Interviewer: The starting design is a 65-residue minibinder against the middle component of a three-component ABC system from Enterobacter.

Target: MTTAIEHLSTLYYSPIIHERGFLEFYTSLIPRKNDILLSYLVLPLYFNSTTNIFFRNAKNTSSIITFLNKRERLIGLENNLAQFKTLTNRCMQRLFDEGYISIDSSMSICVNEKSNVSNDRKFFSNLAKILSQNEVDVTYRLLGVKKI

Starting binder: MSAQRFLFDFLEQAQDFDLAMLVVEVFFEVSLKAEEGDDGDDEDLAEAVEEAMEEYRESEDDDDD

How does it sit?

Designer: All structures and outcomes here are computed predictions, not measurements, and real binding may differ. On the binder's first helix, Phe8 nestles among the target's Ile36, Asn89, Met92, Gln93 and Phe96. The backbone of binder Leu11, Glu12 and Ala14 hydrogen-bonds to target Lys85. After a loop, the second helix lays Phe17, Met21 and Val24 around target Leu37, and Phe28 against target Ile103 and Met107.

Interviewer: With that as the template, where does a design with serine in place of Met1 and isoleucine in place of Phe17 land?

Designer: Above it, by prediction. Ile17 keeps the backbone hydrogen bond to target Lys146 and contact with Leu37 and Tyr140, but trades Val136 and Asp137 for Lys146 and Ile148. Binder Met21 takes over the vacated patch, and Ala20 meets target Leu37. Position 1 has no lasting contact either way, so repacking may explain the gain, though neither change is isolated. This becomes the template.

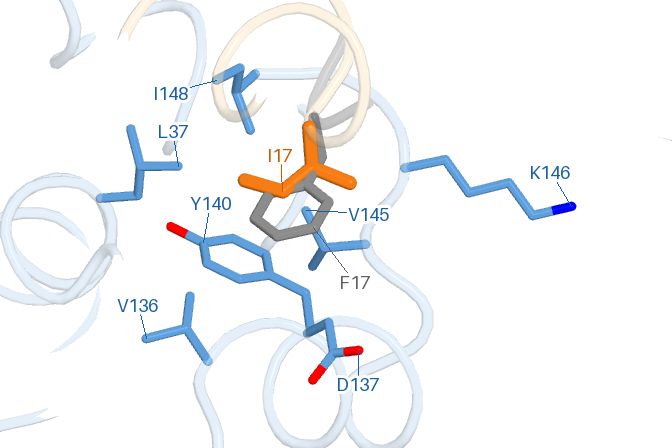
Isoleucine (orange) in place of Phe17 (gray), with target residues in blue, including Leu37, Tyr140 and Ile148. The close-ups each come from a single predicted structure, whose polar contacts are dashed; the text goes by what most predictions agree on, which may be fewer bonds.

Interviewer: Is asparagine in place of Phe8, with threonine in place of Asp16, a gain, a loss or neutral?

Designer: A large predicted loss. Asn8 hydrogen-bonds to target Gln93 but gives up the ring's other contacts, and binder Val24 leaves target Ile36. Loop position 16 only grazes the target either way, so the likelier cause is a small amide failing to cover a largely hydrophobic patch.

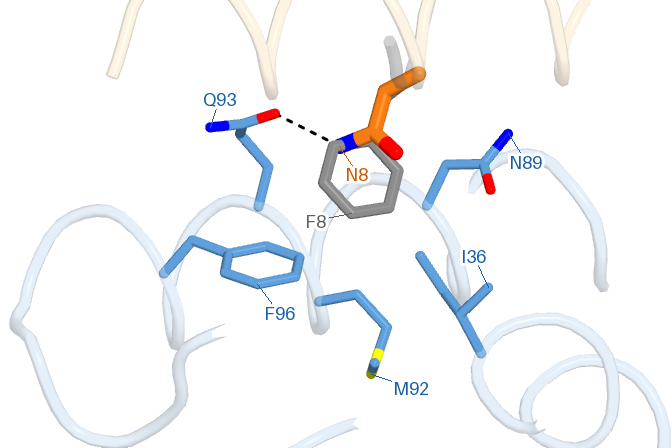
Asparagine in place of Phe8, with target Ile36, Met92, Gln93 and Phe96.

Interviewer: How do arginine in place of Ser2 and serine in place of Arg5 affect binding strength?

Designer: It is expected to be essentially unaffected. On the first helix, position 2 loses a faint touch on target Asp97, while Ser5 hydrogen-bonds to target Gln93, where arginine rested. Binder Asp16 settles against target Lys146. Neither original side chain seems essential, and the template stays.

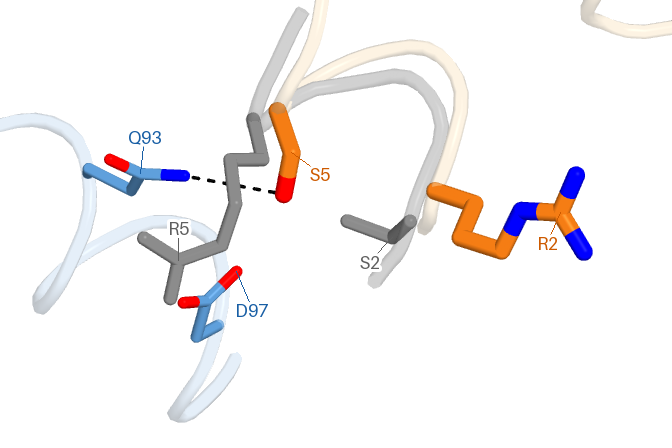
Arginine in place of Ser2 and serine in place of Arg5, with target Gln93 and Asp97.

Interviewer: Say we put alanine in place of both Ile17 and Glu25. Gain, loss or no real change?

Designer: A large loss in predicted binding. Ala17 keeps its backbone bond and touches target Tyr140, but no longer packs against Leu37, Lys146 or Ile148. Further along the second helix, Ala25 loses glutamate's salt bridge to target Lys33 and contact with Met107. Binder Val24 also leaves target Ile36. Either truncation could contribute.

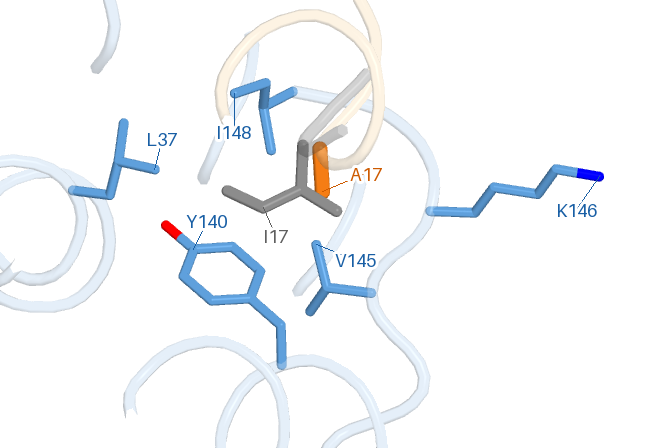
Alanine in place of Ile17, with target Leu37, Tyr140, Lys146 and Ile148.

Interviewer: Where does glutamate in place of Phe8, with phenylalanine in place of Gln15, land against the template?

Designer: Far below it in the predictions, with no reliable placement on the target. In the template, Phe8 covers hydrophobic surface and Gln15 pairs backbones with target Ile148. Burying a charge at position 8 is plausibly costly, but there are no trustworthy new contacts to confirm that.

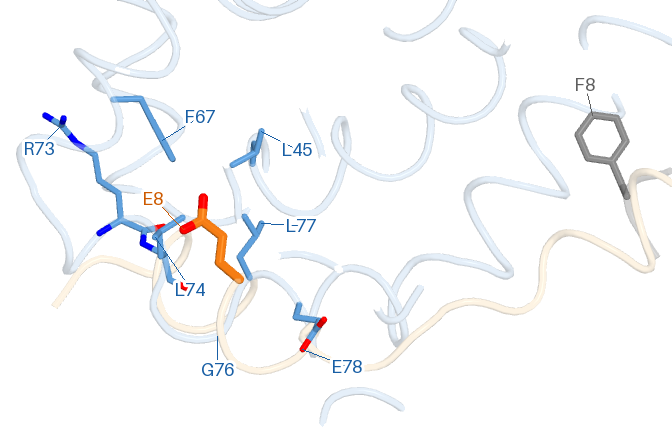
Glutamate in place of Phe8, overlaid on the template's pose, with target Leu45, Phe67, Arg73 and Leu77.

Interviewer: How would you label serine in place of Arg5 with asparagine in place of Val24?

Designer: Neutral, as modelled. Position 24 exchanges hydrophobic contact with target Ile36 and Leu37 for a hydrogen bond to Asn34 and contact with Met107, which may compensate. Ser5 only brushes target Gln93, and binder Gln4 leaves target Phe96. Neither change is kept.

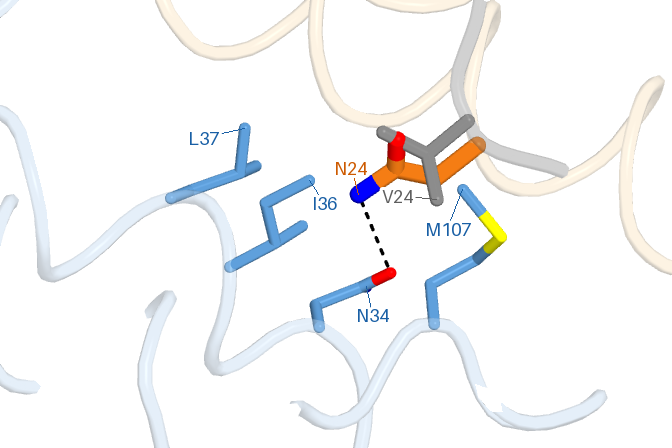
Asparagine in place of Val24, with target Asn34, Ile36, Leu37 and Met107.

Interviewer: What is the impact of lysine in place of Phe6 and glutamine in place of Glu12?

Designer: Predicted binding strength is about the same, so the template stands. Neither residue at position 6 engages the target steadily. Gln12 preserves the hydrogen bonds to target Lys85, Thr86 and Asn89, suggesting that this site doesn't need a negative charge.

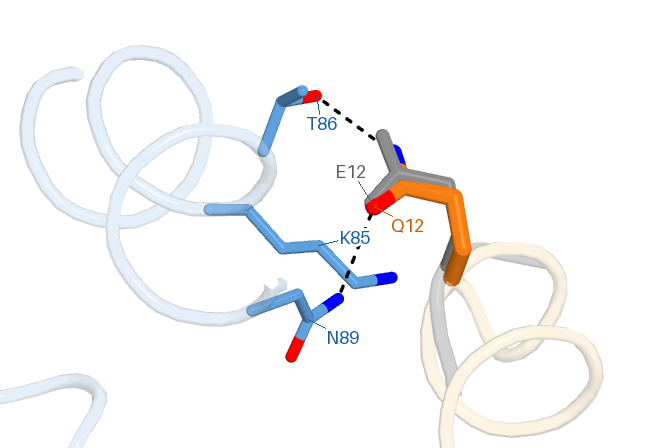
Glutamine in place of Glu12, with target Lys85, Thr86 and Asn89.

Interviewer: Suppose we put proline in place of Leu7 and valine in place of Leu11. Gain, loss or neither?

Designer: A large computed loss, and the binder's position becomes uncertain. Leu7 only skims target Ile36 and Ile103, while Leu11 bonds to target Lys85 through its backbone. Proline interrupts helical hydrogen bonding and valine favors helices less than leucine, so the first helix itself may suffer.

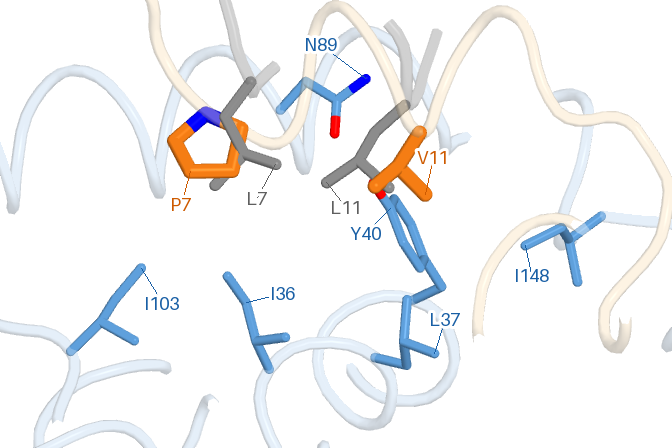
Proline in place of Leu7 and valine in place of Leu11, with target Ile36, Tyr40 and Ile103.

Interviewer: Where does valine in place of Leu11 land when paired with phenylalanine in place of Ala14?

Designer: Far below the template, by prediction, again without a dependable bound arrangement. Both original residues offer their backbone to target Lys85. A branched valine or a bulky ring in the loop might distort that turn. Val11 appears in both of these designs, but never alone, so its share is unknown.

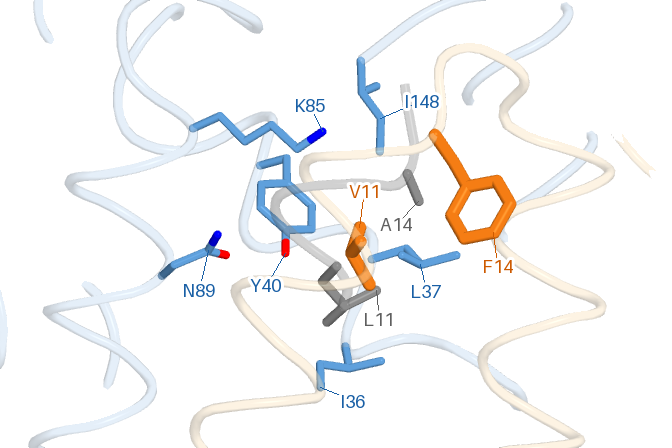
Valine in place of Leu11 and phenylalanine in place of Ala14, with target Tyr40, Lys85 and Ile148.

Interviewer: Gain, loss or neutral for asparagine in place of Arg5 and phenylalanine in place of Ile17?

Designer: Neutral in the predictions. Asn5 hydrogen-bonds to target Gln93. Phe17 regains target Val136 and Asp137, while binder Met21 loses Val136 and binder Ala20 loses target Leu37. Ile17 stays in the template, but either hydrophobic residue seems workable, which cautions against crediting isoleucine alone for the earlier gain.

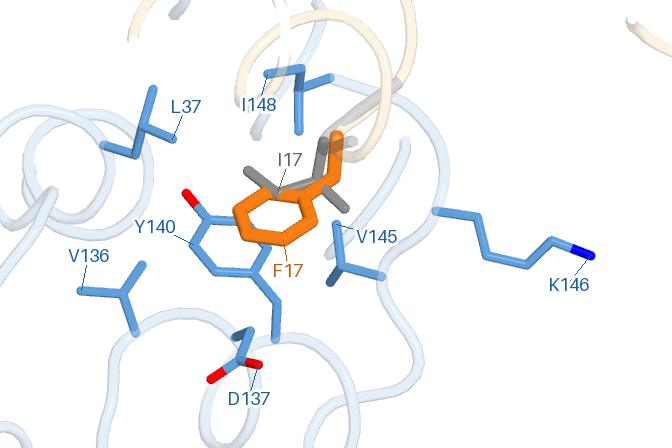
Phenylalanine in place of Ile17, with target Leu37, Val136, Asp137 and Tyr140.

Interviewer: What do glutamate in place of Gln4 and aspartate in place of Glu25 do to binding strength?

Designer: Little is expected to change, and neither is kept. Glu4 still leans on target Phe96. The shorter Asp25 loses the salt bridge to target Lys33 and scarcely reaches Met107, while binder Asp16 gains contact with target Lys146. The bridge looks dispensable.

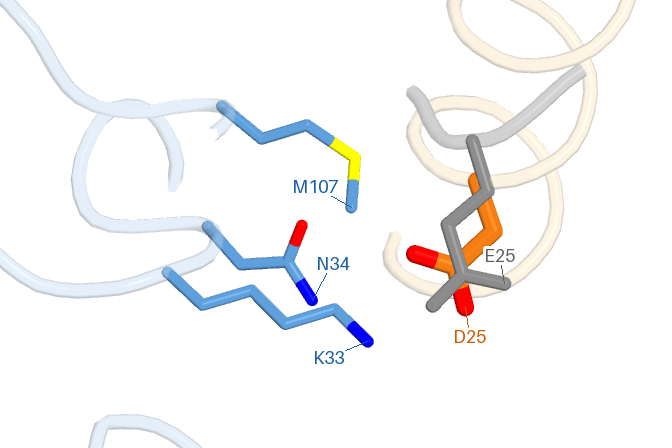
Aspartate in place of Glu25, with target Lys33, Asn34 and Met107.

Interviewer: Say we put tyrosine in place of Ser2 and valine in place of Glu12. Which way does binding go?

Designer: A predicted loss. Tyr2 finds no stable partner. Val12 retains the backbone bond to target Lys85 and touches Asn89, but its side chain cannot hydrogen-bond to Thr86 or Asn89. Binder Phe8, Ile17 and Val24 also shed contacts, apparently outweighing new ones from Val24 and Phe27 to target Asn34 and Met107.

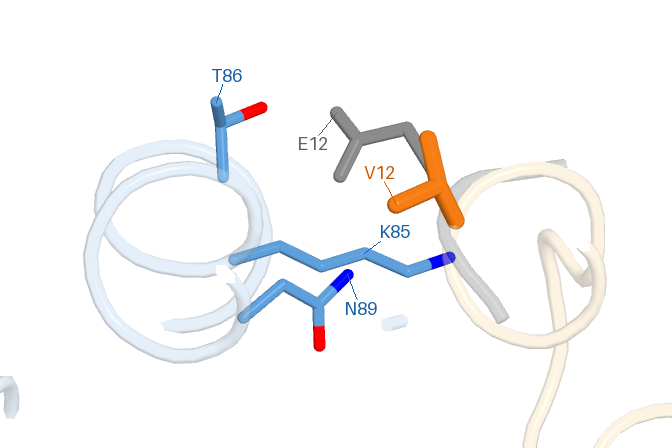
Valine in place of Glu12, with target Lys85, Thr86 and Asn89.

Interviewer: Where does aspartate in place of Ile17, with isoleucine in place of Ala20, land?

Designer: Far below the template, as computed, with no convincing docked position. Both original residues touch target Leu37, and Ile17 also meets target Tyr140 and Ile148. A charge among those hydrophobic groups, crowding at position 20, or both could be responsible.

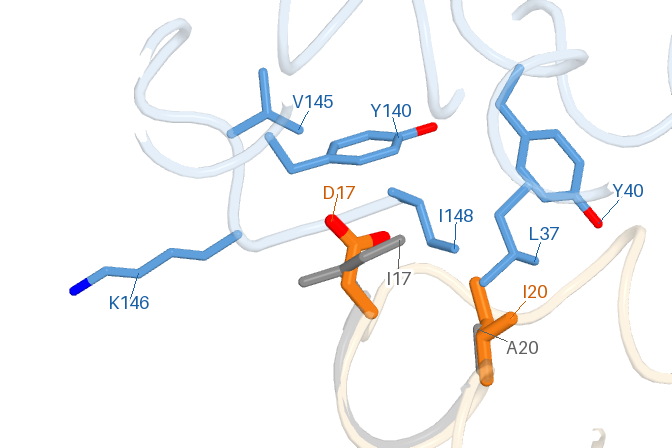
Aspartate in place of Ile17 and isoleucine in place of Ala20, overlaid on the template's pose, with target Leu37, Tyr40 and Tyr140.

Interviewer: What label fits glutamine in place of Arg5 with aspartate in place of Glu25?

Designer: Neutral for predicted binding, so the template holds. Gln5 loosens contact with target Gln93, Asp25 again gives up the bridge to target Lys33, and binder Asp16 again meets target Lys146. This tolerance suggests that position 17 matters more in the double-alanine design.

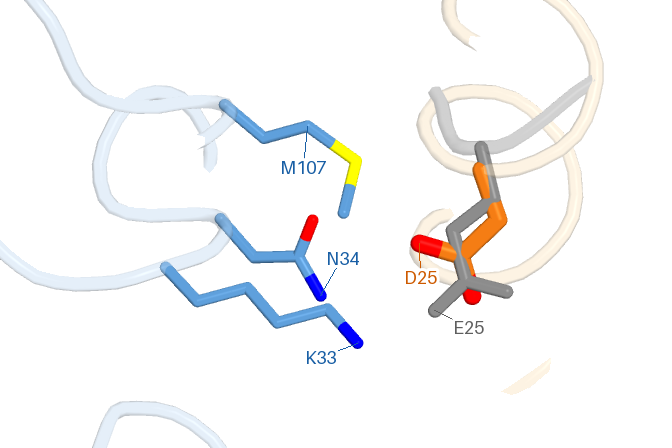
Aspartate in place of Glu25, with target Lys33, Asn34 and Met107.

Interviewer: How does binding strength respond to isoleucine in place of Gln4 and phenylalanine in place of Met21?

Designer: It is predicted to increase. Ile4 keeps contact with target Phe96, offering that ring a wholly nonpolar partner. Phe21 retains methionine's contacts with target Leu37, Val136 and Asp137 and adds Asn34 and Tyr140, although binder Ile17 leaves Leu37. Better hydrophobic coverage at either position could explain it. Both changes enter the template.

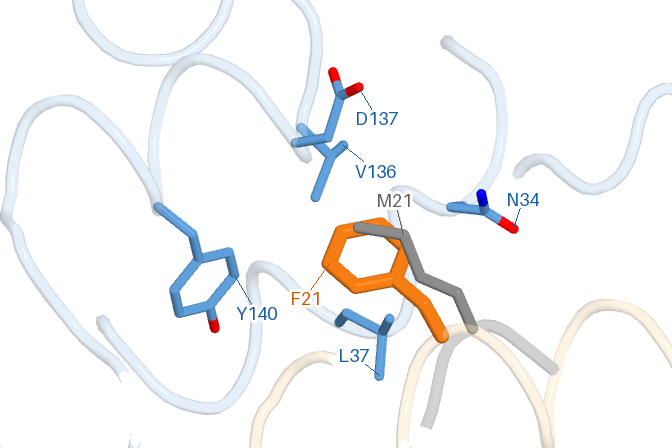
Phenylalanine in place of Met21, with target Asn34, Leu37, Val136, Asp137 and Tyr140.

Interviewer: Suppose we put proline in place of Ser1 and glutamate in place of Leu7. Gain, loss or no real change?

Designer: A large modelled loss. Position 1 loses a glancing contact with target Asp97, and position 7 grazes target Gln93 instead of Ile36. Binder Ile4 and Phe8 both leave target Phe96, while binder Phe6 moves onto target Ile36, Gln93 and Phe96. The first helix seems to shift, perhaps to keep the new charge off hydrophobic surface.

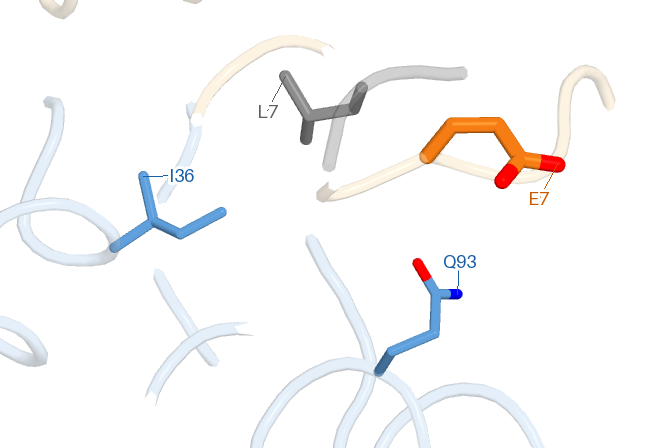
Glutamate in place of Leu7, with target Ile36 and Gln93.

Interviewer: Where does glutamate in place of Gln15, with valine in place of the binder's Leu45, land?

Designer: Above the template, by prediction, and both changes are kept. Glu15 makes the same backbone bond to target Ile148, and position 45, on the third helix, has no persistent target contact before or after. The contacts don't explain this gain.

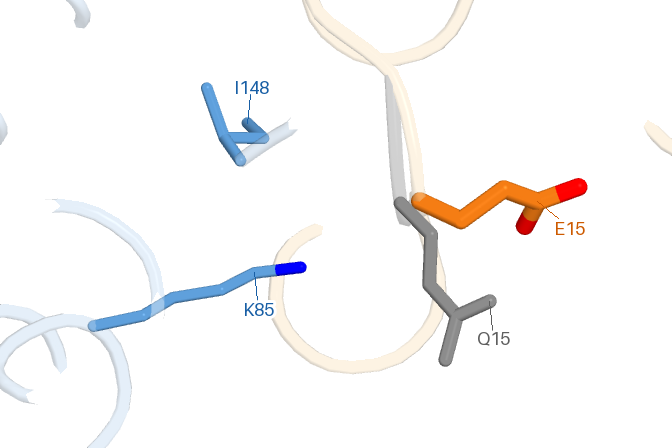
Glutamate in place of Gln15, with target Lys85 and Ile148.

Interviewer: Which design is best overall?

Designer: That one, carrying Ser1, Ile4, Glu15, Ile17, Phe21 and Val45. It is predicted to bind far better than the start, with a confidently modelled interface.

Final binder: SSAIRFLFDFLEQAEDIDLAFLVVEVFFEVSLKAEEGDDGDDEDVAEAVEEAMEEYRESEDDDDD

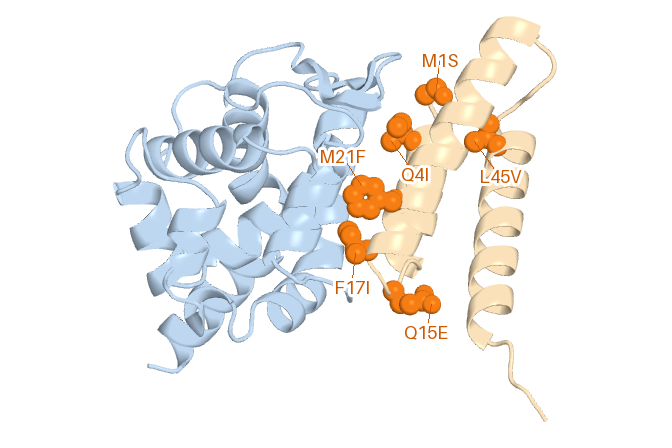
The final complex, with the target pale blue, the binder pale orange and side chains that differ from the start as orange spheres.

Interviewer: What does this target want from a binder?

Designer: The predictions favor hydrophobic anchors on either side of a hydrogen-bonded turn. On the first helix, that means phenylalanine at 8 and possibly isoleucine at 4, both against target Phe96, plus glutamate or glutamine at 12 for target Thr86 and Asn89. The turn should present its backbone to target Lys85 and Ile148. On the second helix, they favor sizeable hydrophobic residues at 17 and 21, around target Leu37 and Tyr140. Binder Phe28 covers target Ile103 and Met107 but is never varied, while positions 5, 24 and 25 accept some polar substitutions.

Designs fare worse with polar or charged residues at 8, alanine or aspartate at 17, valine at 11 or 12, proline or glutamate at 7, or added bulk at 14 or 20. Because the changes all come in pairs, each of these preferences remains an inference.